A largely helical surface studded with small side chains, with hydroxyls and charges mixed among them, asks a binder to cover nonpolar patches without stranding polar groups. That is the problem at this site on the HPF/RaiA family ribosome-associated protein of a Candidatus Woesearchaeota archaeon, and the binder is a 116-residue nanobody. All structures and binding effects here are predicted by computer, not measured.

Target: MDTIQYVGTDKLSADELTVAKAVCSSYYGKLEREVKKITQLIVHIKPQSKGGNRKRYQVIARLHTPRKIFESDVLEWDLSKAVHTALEDIKKEIQHRCHTDGNKC

Starting nanobody: EVQLQASGGGLVQAGGSLRLSCAASRSISNVLAAGWYRQAPGKQRELVASIYLNGEIDYPDSVKGRFAISRDNAENTVYLQMNSLKPEDTAVYYCNTMWSPTRSFWGQGTQVTVSS

The two are predicted to dock like this:
């Protein structure tokens, strides 16, 4: 069962979507190890056109668990880096909130 | 380096089936994505199927319901089952494996020709 939901992908090329899904699919296991259960991961990809036909990408990731929601918001020129960084930021937030103040995830 | 060997192409009547195989020289259990692409003369290469590390699969509408991608990690092989073939499916088919966002390897093409 696929628990990753992608939003805003109608504005991506097939190649861009493949890269985003490949990165998310590979990172998902790292997130699973940080929490007891993932109920959903939502990845919203917002390409932004810039001068000279260049694109920049905003990636907003939200990880839902039964107890908490974790979110990141990243802006990068490289789509794979944007997606990876968004997921890495979620992992860091989980580690911080679940290890330091008695919060349990 | 990863070597990919694509095979299974050939000449087939419209409505027929073919199974393409893509054998890898290394374990594919951890590749981020594997896929099949095709290119007909005078056209751009297009994706026809992809399978991701988490098992998710994508198909374009032109082949959905007719083609099925699968992966056999024990045999280091990616397959494309092509059913209900049409003359429009005539192309050279290539497999690809993505090992990182910036590192992919392509197989040699295998010709598929669908006669009417």
């Amino acid at each position: 069962m696929d628990t990753i939901q992608y939003v805003g992908t109608d504005k991506l090329s097939a190649d861009e979507l493949t890269v985003a899904k490949a990165v998310c699919s590979s990172y998902y296991g790292k997130l699973e190890r940080e929490v007891k259960k993932i109920t959903q991961l939502i990845v919203h990809i917002k390409p932004q056109s810039k001068g000279g036909n260049r694109k920049r990408y905003q990636v907003i990731a939200r990880l839902h668990t039964p107890r908490k929601i974790f979110e990141s918001d990243v802006l990068e020129w490289d789509l794979s880096k944007a997606v990876h960084t968004a997921l890495e930021d979620i992992k860091k937030e989980i580690q911080h909130r679940c290890h330091t103040d008695g919060n349990k995830c | 380096e990863v070597q990919l060997q694509a095979s299974g192409g050939g000449l087939v009547q419209a409505g027929g089936s073919l199974r393409l195989s893509c054998a890898a020289s290394r374990s594919i259990s951890n590749v981020l994505a594997a896929g099949w692409y095709r290119q007909a003369p005078g056209k751009q290469r297009e994706l026809v199927a992809s399978i991701y590390l988490n098992g998710e699969i994508d198909y374009p509408d032109s082949v959905k319901g007719r083609f099925a991608i699968s992966r056999d990690n024990a045999e280091n092989t990616v397959y494309l089952q092509m059913n209900s073939l049409k003359p429009e499916d005539t192309a050279v088919y290539y497999c690809n494996t993505m090992w990182s966002p910036t590192r992919s390897f392509w197989g040699q093409g295998t010709q598929v020709t669908v006669s009417s």

Numbering is sequential along each chain, not by an antibody scheme. A script chooses the mutations, all in the binder, and each mutant is compared with the parent, the best design up to that point.

In the starting model, binder CDR2 lies along a target helix. Its Tyr52 covers target Thr18, Lys21 and Ala22, its Leu53 and Asn54 hydrogen-bond to target Ser25, and its Glu56 and Asp58 form salt bridges with target Lys21. Leu32 in CDR1 rests on target Ala22 and Ser26, and Pro101 in CDR3 on target Val23 and Ser80.

In the p.Leu53Glu + p.Asn54Gly + p.Met98Leu + p.Trp99Tyr mutant, predicted recognition of the target is far poorer than in the parent. No reliable pose emerges. Both CDR2 residues that bond to target Ser25 change, along with peripheral CDR3 positions, so no single mutation can be blamed.

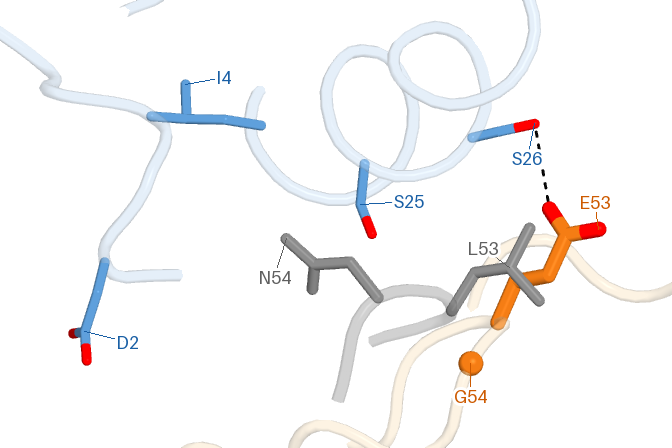
Binder p.Leu53Glu and p.Asn54Gly near target Ser25 and Ser26, with old side chains gray, new ones orange and target residues blue. In every panel, a dashed line is a polar contact in that particular model; the description keeps to bonds found in a majority of the models.

For p.Ser29Phe + p.Val31Ala + p.Ala33Leu + p.Tyr52Phe, the predicted verdict is a severely impaired binder. The model cannot place it with confidence. Binder Tyr52 loses its hydroxyl while Ala33, which grazes target Ala22, gains bulk, and either could disturb the fit. The other mutated CDR1 positions have no steady target contact in the parent.

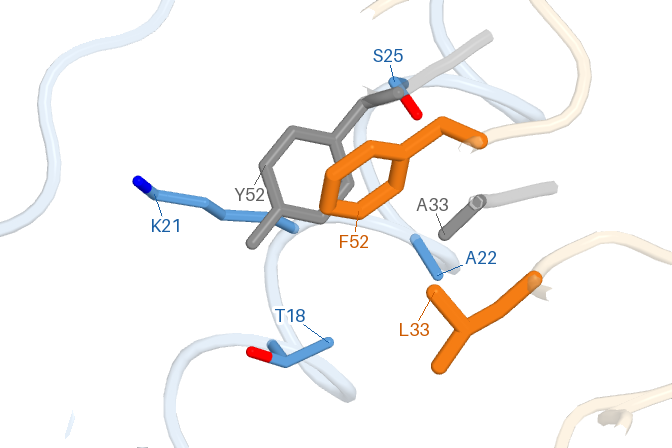
Binder p.Tyr52Phe and p.Ala33Leu near target Thr18, Lys21 and Ala22.

With p.Asp58Glu + p.Met98Ser, computed binding is far weaker than the parent's. The pose becomes uncertain. Glutamate keeps the charge that pairs with target Lys21 but carries it farther out, while serine removes the side chain that skims target Thr18, Val19 and Ala22. Keeping the charge is not enough in this combination.

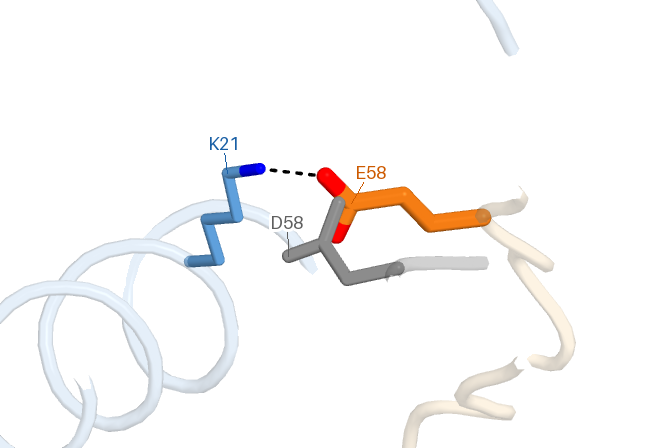
Binder p.Asp58Glu beside target Lys21.

With p.Leu53Asn + p.Glu56Met, predicted binding goes down. Binder Met56 still lies against target Lys21 but cannot form a salt bridge. Asn53 only brushes target Ser25 and Ser26, and the backbone hydrogen bonds from binder positions 53 and 54 to that Ser25 disappear. Lost charge pairing and looser packing may both contribute.

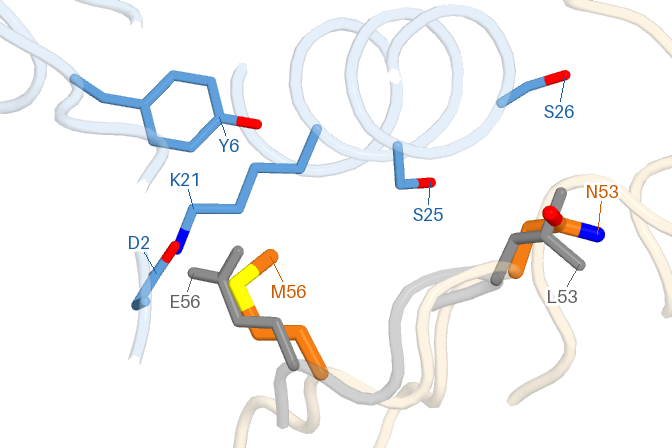
Binder p.Glu56Met and p.Leu53Asn near target Lys21, Ser25 and Ser26.

The mutation p.Asn54Phe is a predicted loss for binding. Phenylalanine keeps the backbone hydrogen bond to target Ser25 and reaches target Tyr28, but gives up asparagine's side-chain bond to the serine. The rigid ring apparently does not repay that loss.

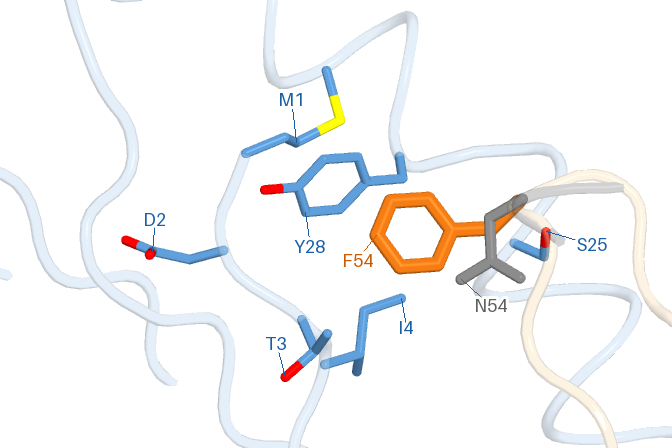
Binder p.Asn54Phe near target Thr3, Ser25 and Tyr28.

In the p.Tyr52Trp + p.Asn54Ser + p.Glu56Pro + p.Pro101Tyr mutant, modelled recognition is much poorer than in the parent. No dependable complex is found. Larger rings arrive where the binder meets target Ala22 and Val23, and an acidic partner of target Lys21 goes, but these effects cannot be separated.

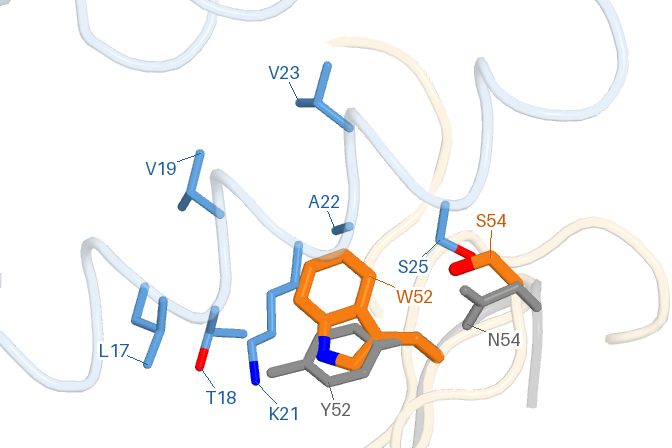
Binder p.Tyr52Trp and p.Asn54Ser, overlaid on the parent's pose, near target Lys21, Ala22 and Ser25.

For p.Tyr52Leu, the computed verdict is an impaired binder. Leucine still meets target Lys21 and Ala22 but loses Thr18, and the nanobody shifts. Binder Tyr37 and Leu47 pick up target Asp15 and Ala14, and the Pro101 backbone bonds to target Ser80. Meanwhile, CDR2 loses its backbone bonds to target Ser25 and its contact with Ser26. The broad tyrosine side chain seems to set how the whole loop sits.

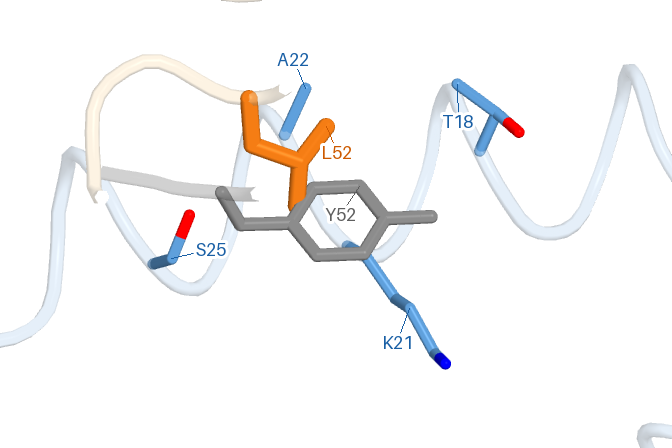
Binder p.Tyr52Leu against target Thr18, Lys21 and Ala22.

With p.Leu53Ile, predicted binding is stronger than the parent's, and this mutant becomes the new parent. Isoleucine lies against both target Ser25 and Ser26, and binder Met98 settles onto target Val19. The backbone bonds from binder positions 53 and 54 to target Ser25 are lost, so closer packing, perhaps due to isoleucine's branch near the backbone, appears to outweigh them.

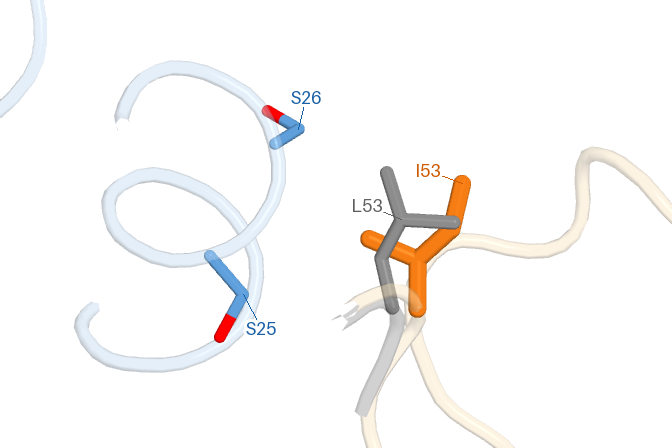
Binder p.Leu53Ile beside target Ser25 and Ser26.

With p.Asp58Ala + p.Pro101Gly, expected binding drops sharply. The model finds no convincing placement. Alanine cannot pair with target Lys21, and glycine removes the ring resting on target Ser80 while probably loosening CDR3. Either could be responsible.

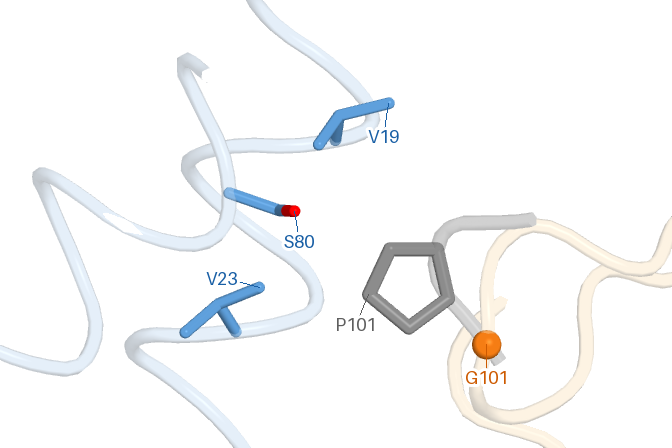
Binder p.Pro101Gly, overlaid on the parent's pose, near target Val19, Val23 and Ser80.

The mutation p.Ala33Leu is a large predicted loss for binding. Leucine presses against target Thr18 and Ala22, which alanine only grazes. Binder Leu32 gains contact with target Ser26, and Pro101 with target Val23 and, by a backbone bond, Ser80, while Met98 leaves target Val19. These mostly added contacts do not explain the result, though crowding beside the helix is plausible.

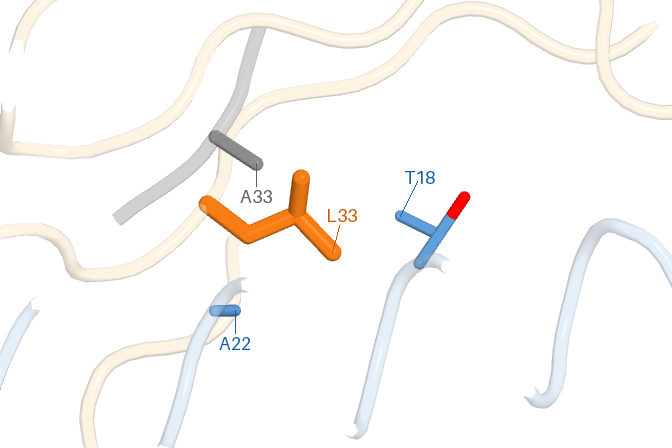
Binder p.Ala33Leu facing target Thr18 and Ala22.

In the p.Tyr52Arg mutant, predicted recognition is far poorer than in the parent. This change alone leaves no trustworthy pose. A flexible cation replaces the ring covering target Thr18, Lys21 and Ala22, probably sacrificing flat packing and repelling the lysine.

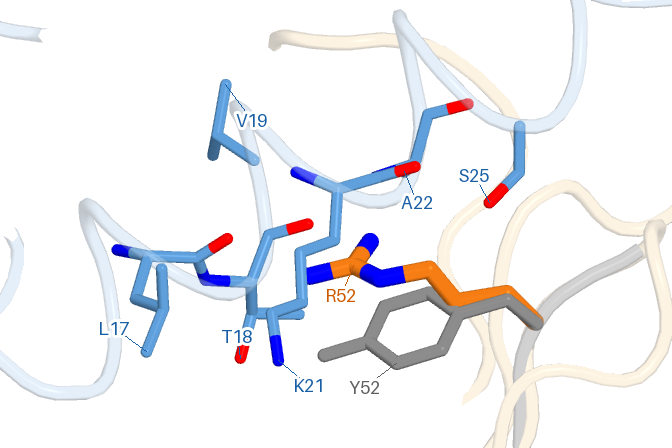
Binder p.Tyr52Arg, overlaid on the parent's pose, near target Thr18, Lys21 and Ala22.

For p.Glu56Pro, the modelled verdict is an impaired binder. In this parent, binder Glu56 only skims target Asp2, Ile4, Tyr6 and Ser25, so no salt bridge is at stake. With proline, binder Asn54 stops nestling against target Ser25 and moves its hydrogen bond to that residue's backbone. Proline's constrained backbone may distort the CDR2 turn.

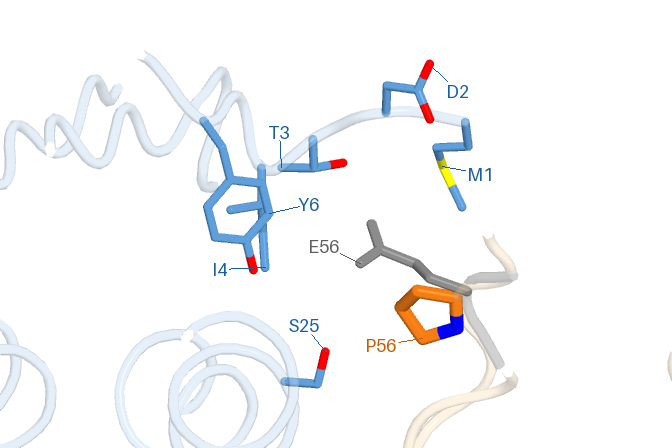
Binder p.Glu56Pro near target Asp2, Ile4, Tyr6 and Ser25.

With p.Val31Ala + p.Leu32Met + p.Ile53Leu + p.Ile57Thr, computed binding is stronger than the parent's, and all four mutations carry forward. Binder Met32 lies firmly on target Ala22 and Ser26, which this parent's Leu32 only brushes. The backbone bonds from binder positions 53 and 54 to target Ser25 return and Glu56 rejoins target Lys21, though Met98 loses its hold on target Val19. Binder Ala31 and Thr57 make no steady target contact. Methionine's flexible reach is a plausible contributor, but it is not tested alone.

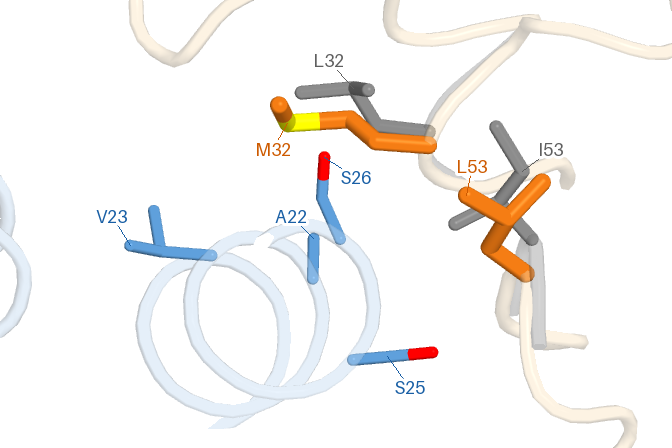
Binder p.Ile53Leu and p.Leu32Met near target Ala22, Ser25 and Ser26.

With p.Tyr52Arg + p.Leu53Pro + p.Glu56Asp + p.Met98Gln, predicted binding falls steeply. No credible pose remains. Arginine at binder position 52, damaging alone in the previous parent, may be explanation enough, so little can be learned about the other mutations.

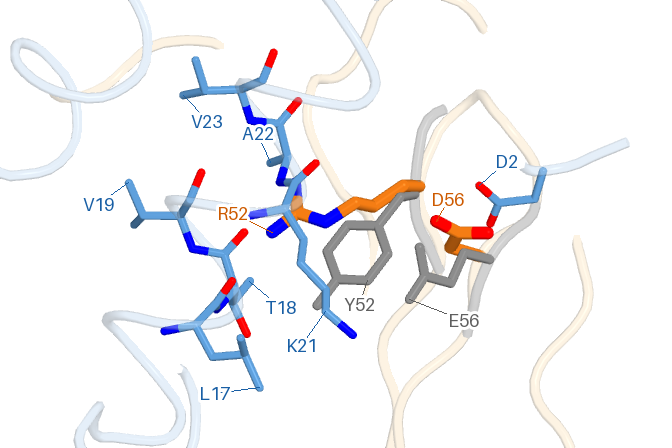
Binder p.Tyr52Arg and p.Glu56Asp, overlaid on the parent's pose, near target Thr18, Lys21 and Ala22.

The mutation p.Asn30Gly is predicted to be about neutral for binding, and the parent is kept. Neither residue makes steady contact with the target from this CDR1 position, which fits the lack of effect.

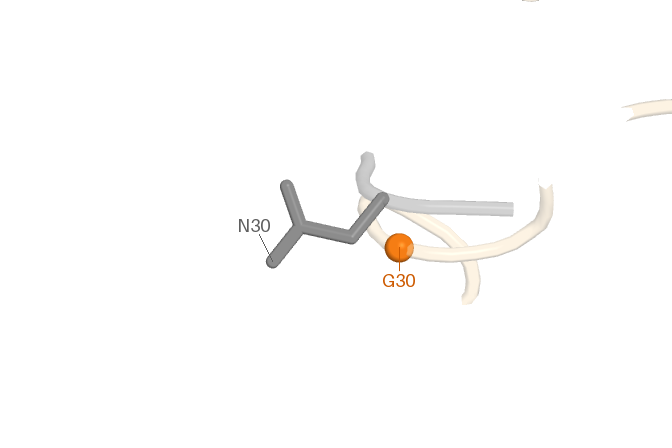
Binder p.Asn30Gly, with no target residue close enough to be drawn.

In the p.Ser50Phe + p.Tyr52Lys + p.Glu56Pro + p.Met98Asn mutant, expected recognition is much poorer than in the parent. Its placement is unresolved. A cation again replaces the tyrosine beside target Lys21, an acidic partner of that lysine goes, and a bulky ring replaces the serine grazing target Thr18. Any of these could unseat CDR2.

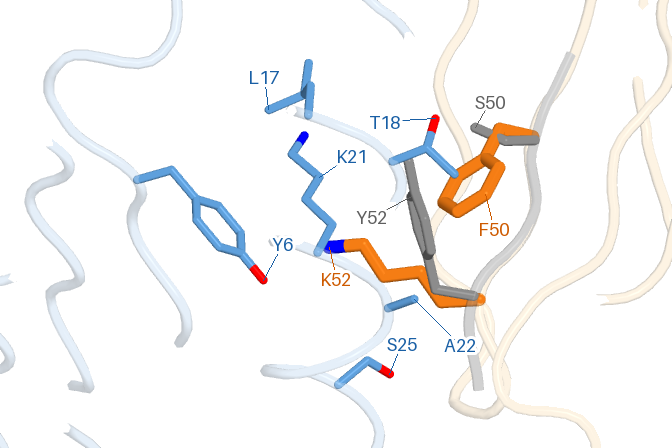
Binder p.Tyr52Lys and p.Ser50Phe, overlaid on the parent's pose, near target Thr18, Lys21 and Ala22.

For p.Leu53Ile + p.Asn54Leu, the predicted verdict is an improved binder, which becomes the parent. The pair gives up its hydrogen bonds to target Ser25 for wider packing: Ile53 covers target Ser25 and Ser26, and Leu54 spans target Thr3, Ser25 and Tyr28. Leucine may fit this spot better than the earlier phenylalanine, but its effect cannot be separated from that of Ile53.

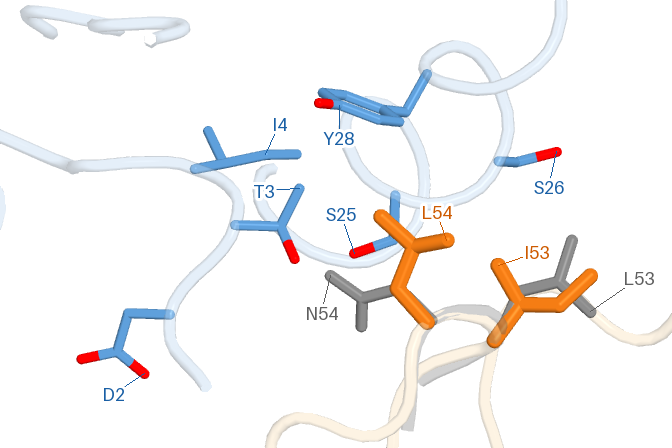
Binder p.Asn54Leu and p.Leu53Ile near target Thr3, Ser25, Ser26 and Tyr28.

With p.Tyr52Ser + p.Pro101His, modelled binding is far weaker than the parent's. The complex has no well-defined pose. Serine is too small to cover target Thr18, Lys21 and Ala22, and histidine replaces the compact ring against target Ser80. The result fits a need for Tyr52 without isolating it.

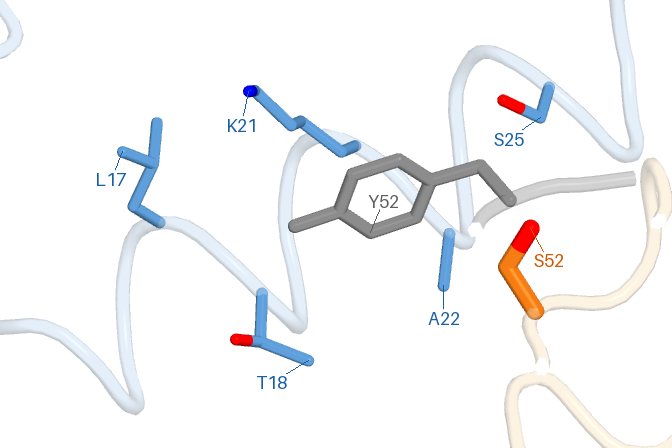
Binder p.Tyr52Ser near target Thr18, Lys21 and Ala22.

With p.Ile53Leu + p.Leu54His, predicted binding goes far down. Both positions regain backbone bonds to target Ser25, but His54 lacks leucine's contacts with target Thr3 and Tyr28, and binder Glu56 loses its packing against target Lys21. Since Leu53 serves well in earlier parents, the more polar, rigid histidine is the likelier cause.

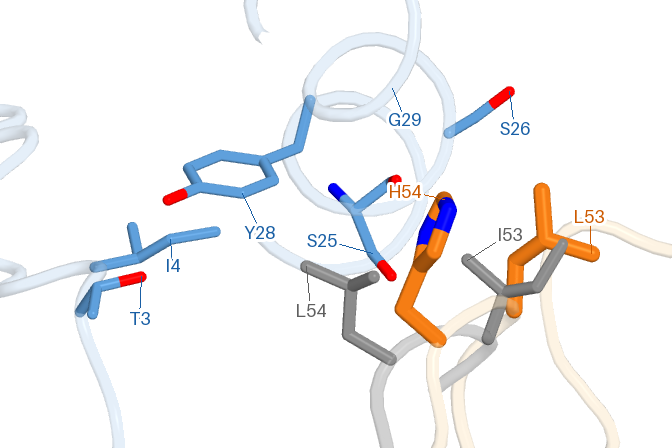
Binder p.Leu54His and p.Ile53Leu near target Thr3, Ser25, Ser26 and Tyr28.

The best design overall differs from the start by p.Val31Ala + p.Leu32Met + p.Leu53Ile + p.Asn54Leu + p.Ile57Thr. It is predicted to bind far better than the starting nanobody, with a confidently modelled interface.

Final nanobody: EVQLQASGGGLVQAGGSLRLSCAASRSISNAMAAGWYRQAPGKQRELVASIYILGETDYPDSVKGRFAISRDNAENTVYLQMNSLKPEDTAVYYCNTMWSPTRSFWGQGTQVTVSS

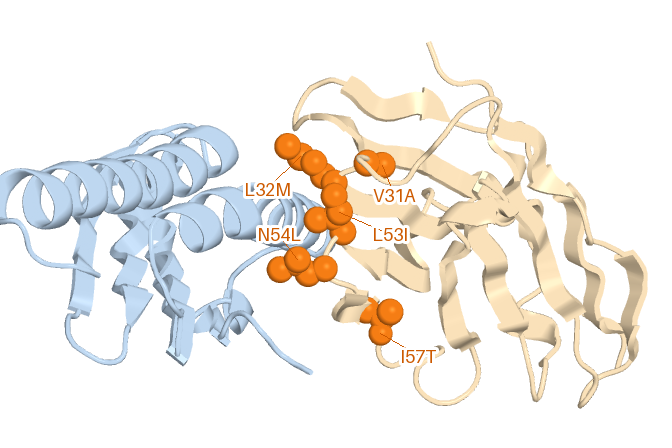
The whole final complex, with the target pale blue, the binder pale orange and side chains that differ from the start as orange spheres.

The predictions favor a binder that keeps Tyr52 across target Thr18, Lys21 and Ala22, with Glu56 and Asp58 paired to that lysine, even though Glu56 also sits near the like-charged target Asp2. Around this core they favor aliphatic side chains: Met32 on target Ala22 and Ser26, Ile53 on target Ser25 and Ser26, and, alongside Ile53, Leu54 reaching target Thr3 and Tyr28. Such packing can outweigh hydrogen bonds to target Ser25. Binder Pro101 against target Ser80 is worth keeping, although, like Asp58, it is never changed alone.

On the binder, the predictions argue against a cation or a smaller side chain at 52, added bulk at 33, aromatic rings at 54 and proline at 56. Extra contacts alone do not make a design better here.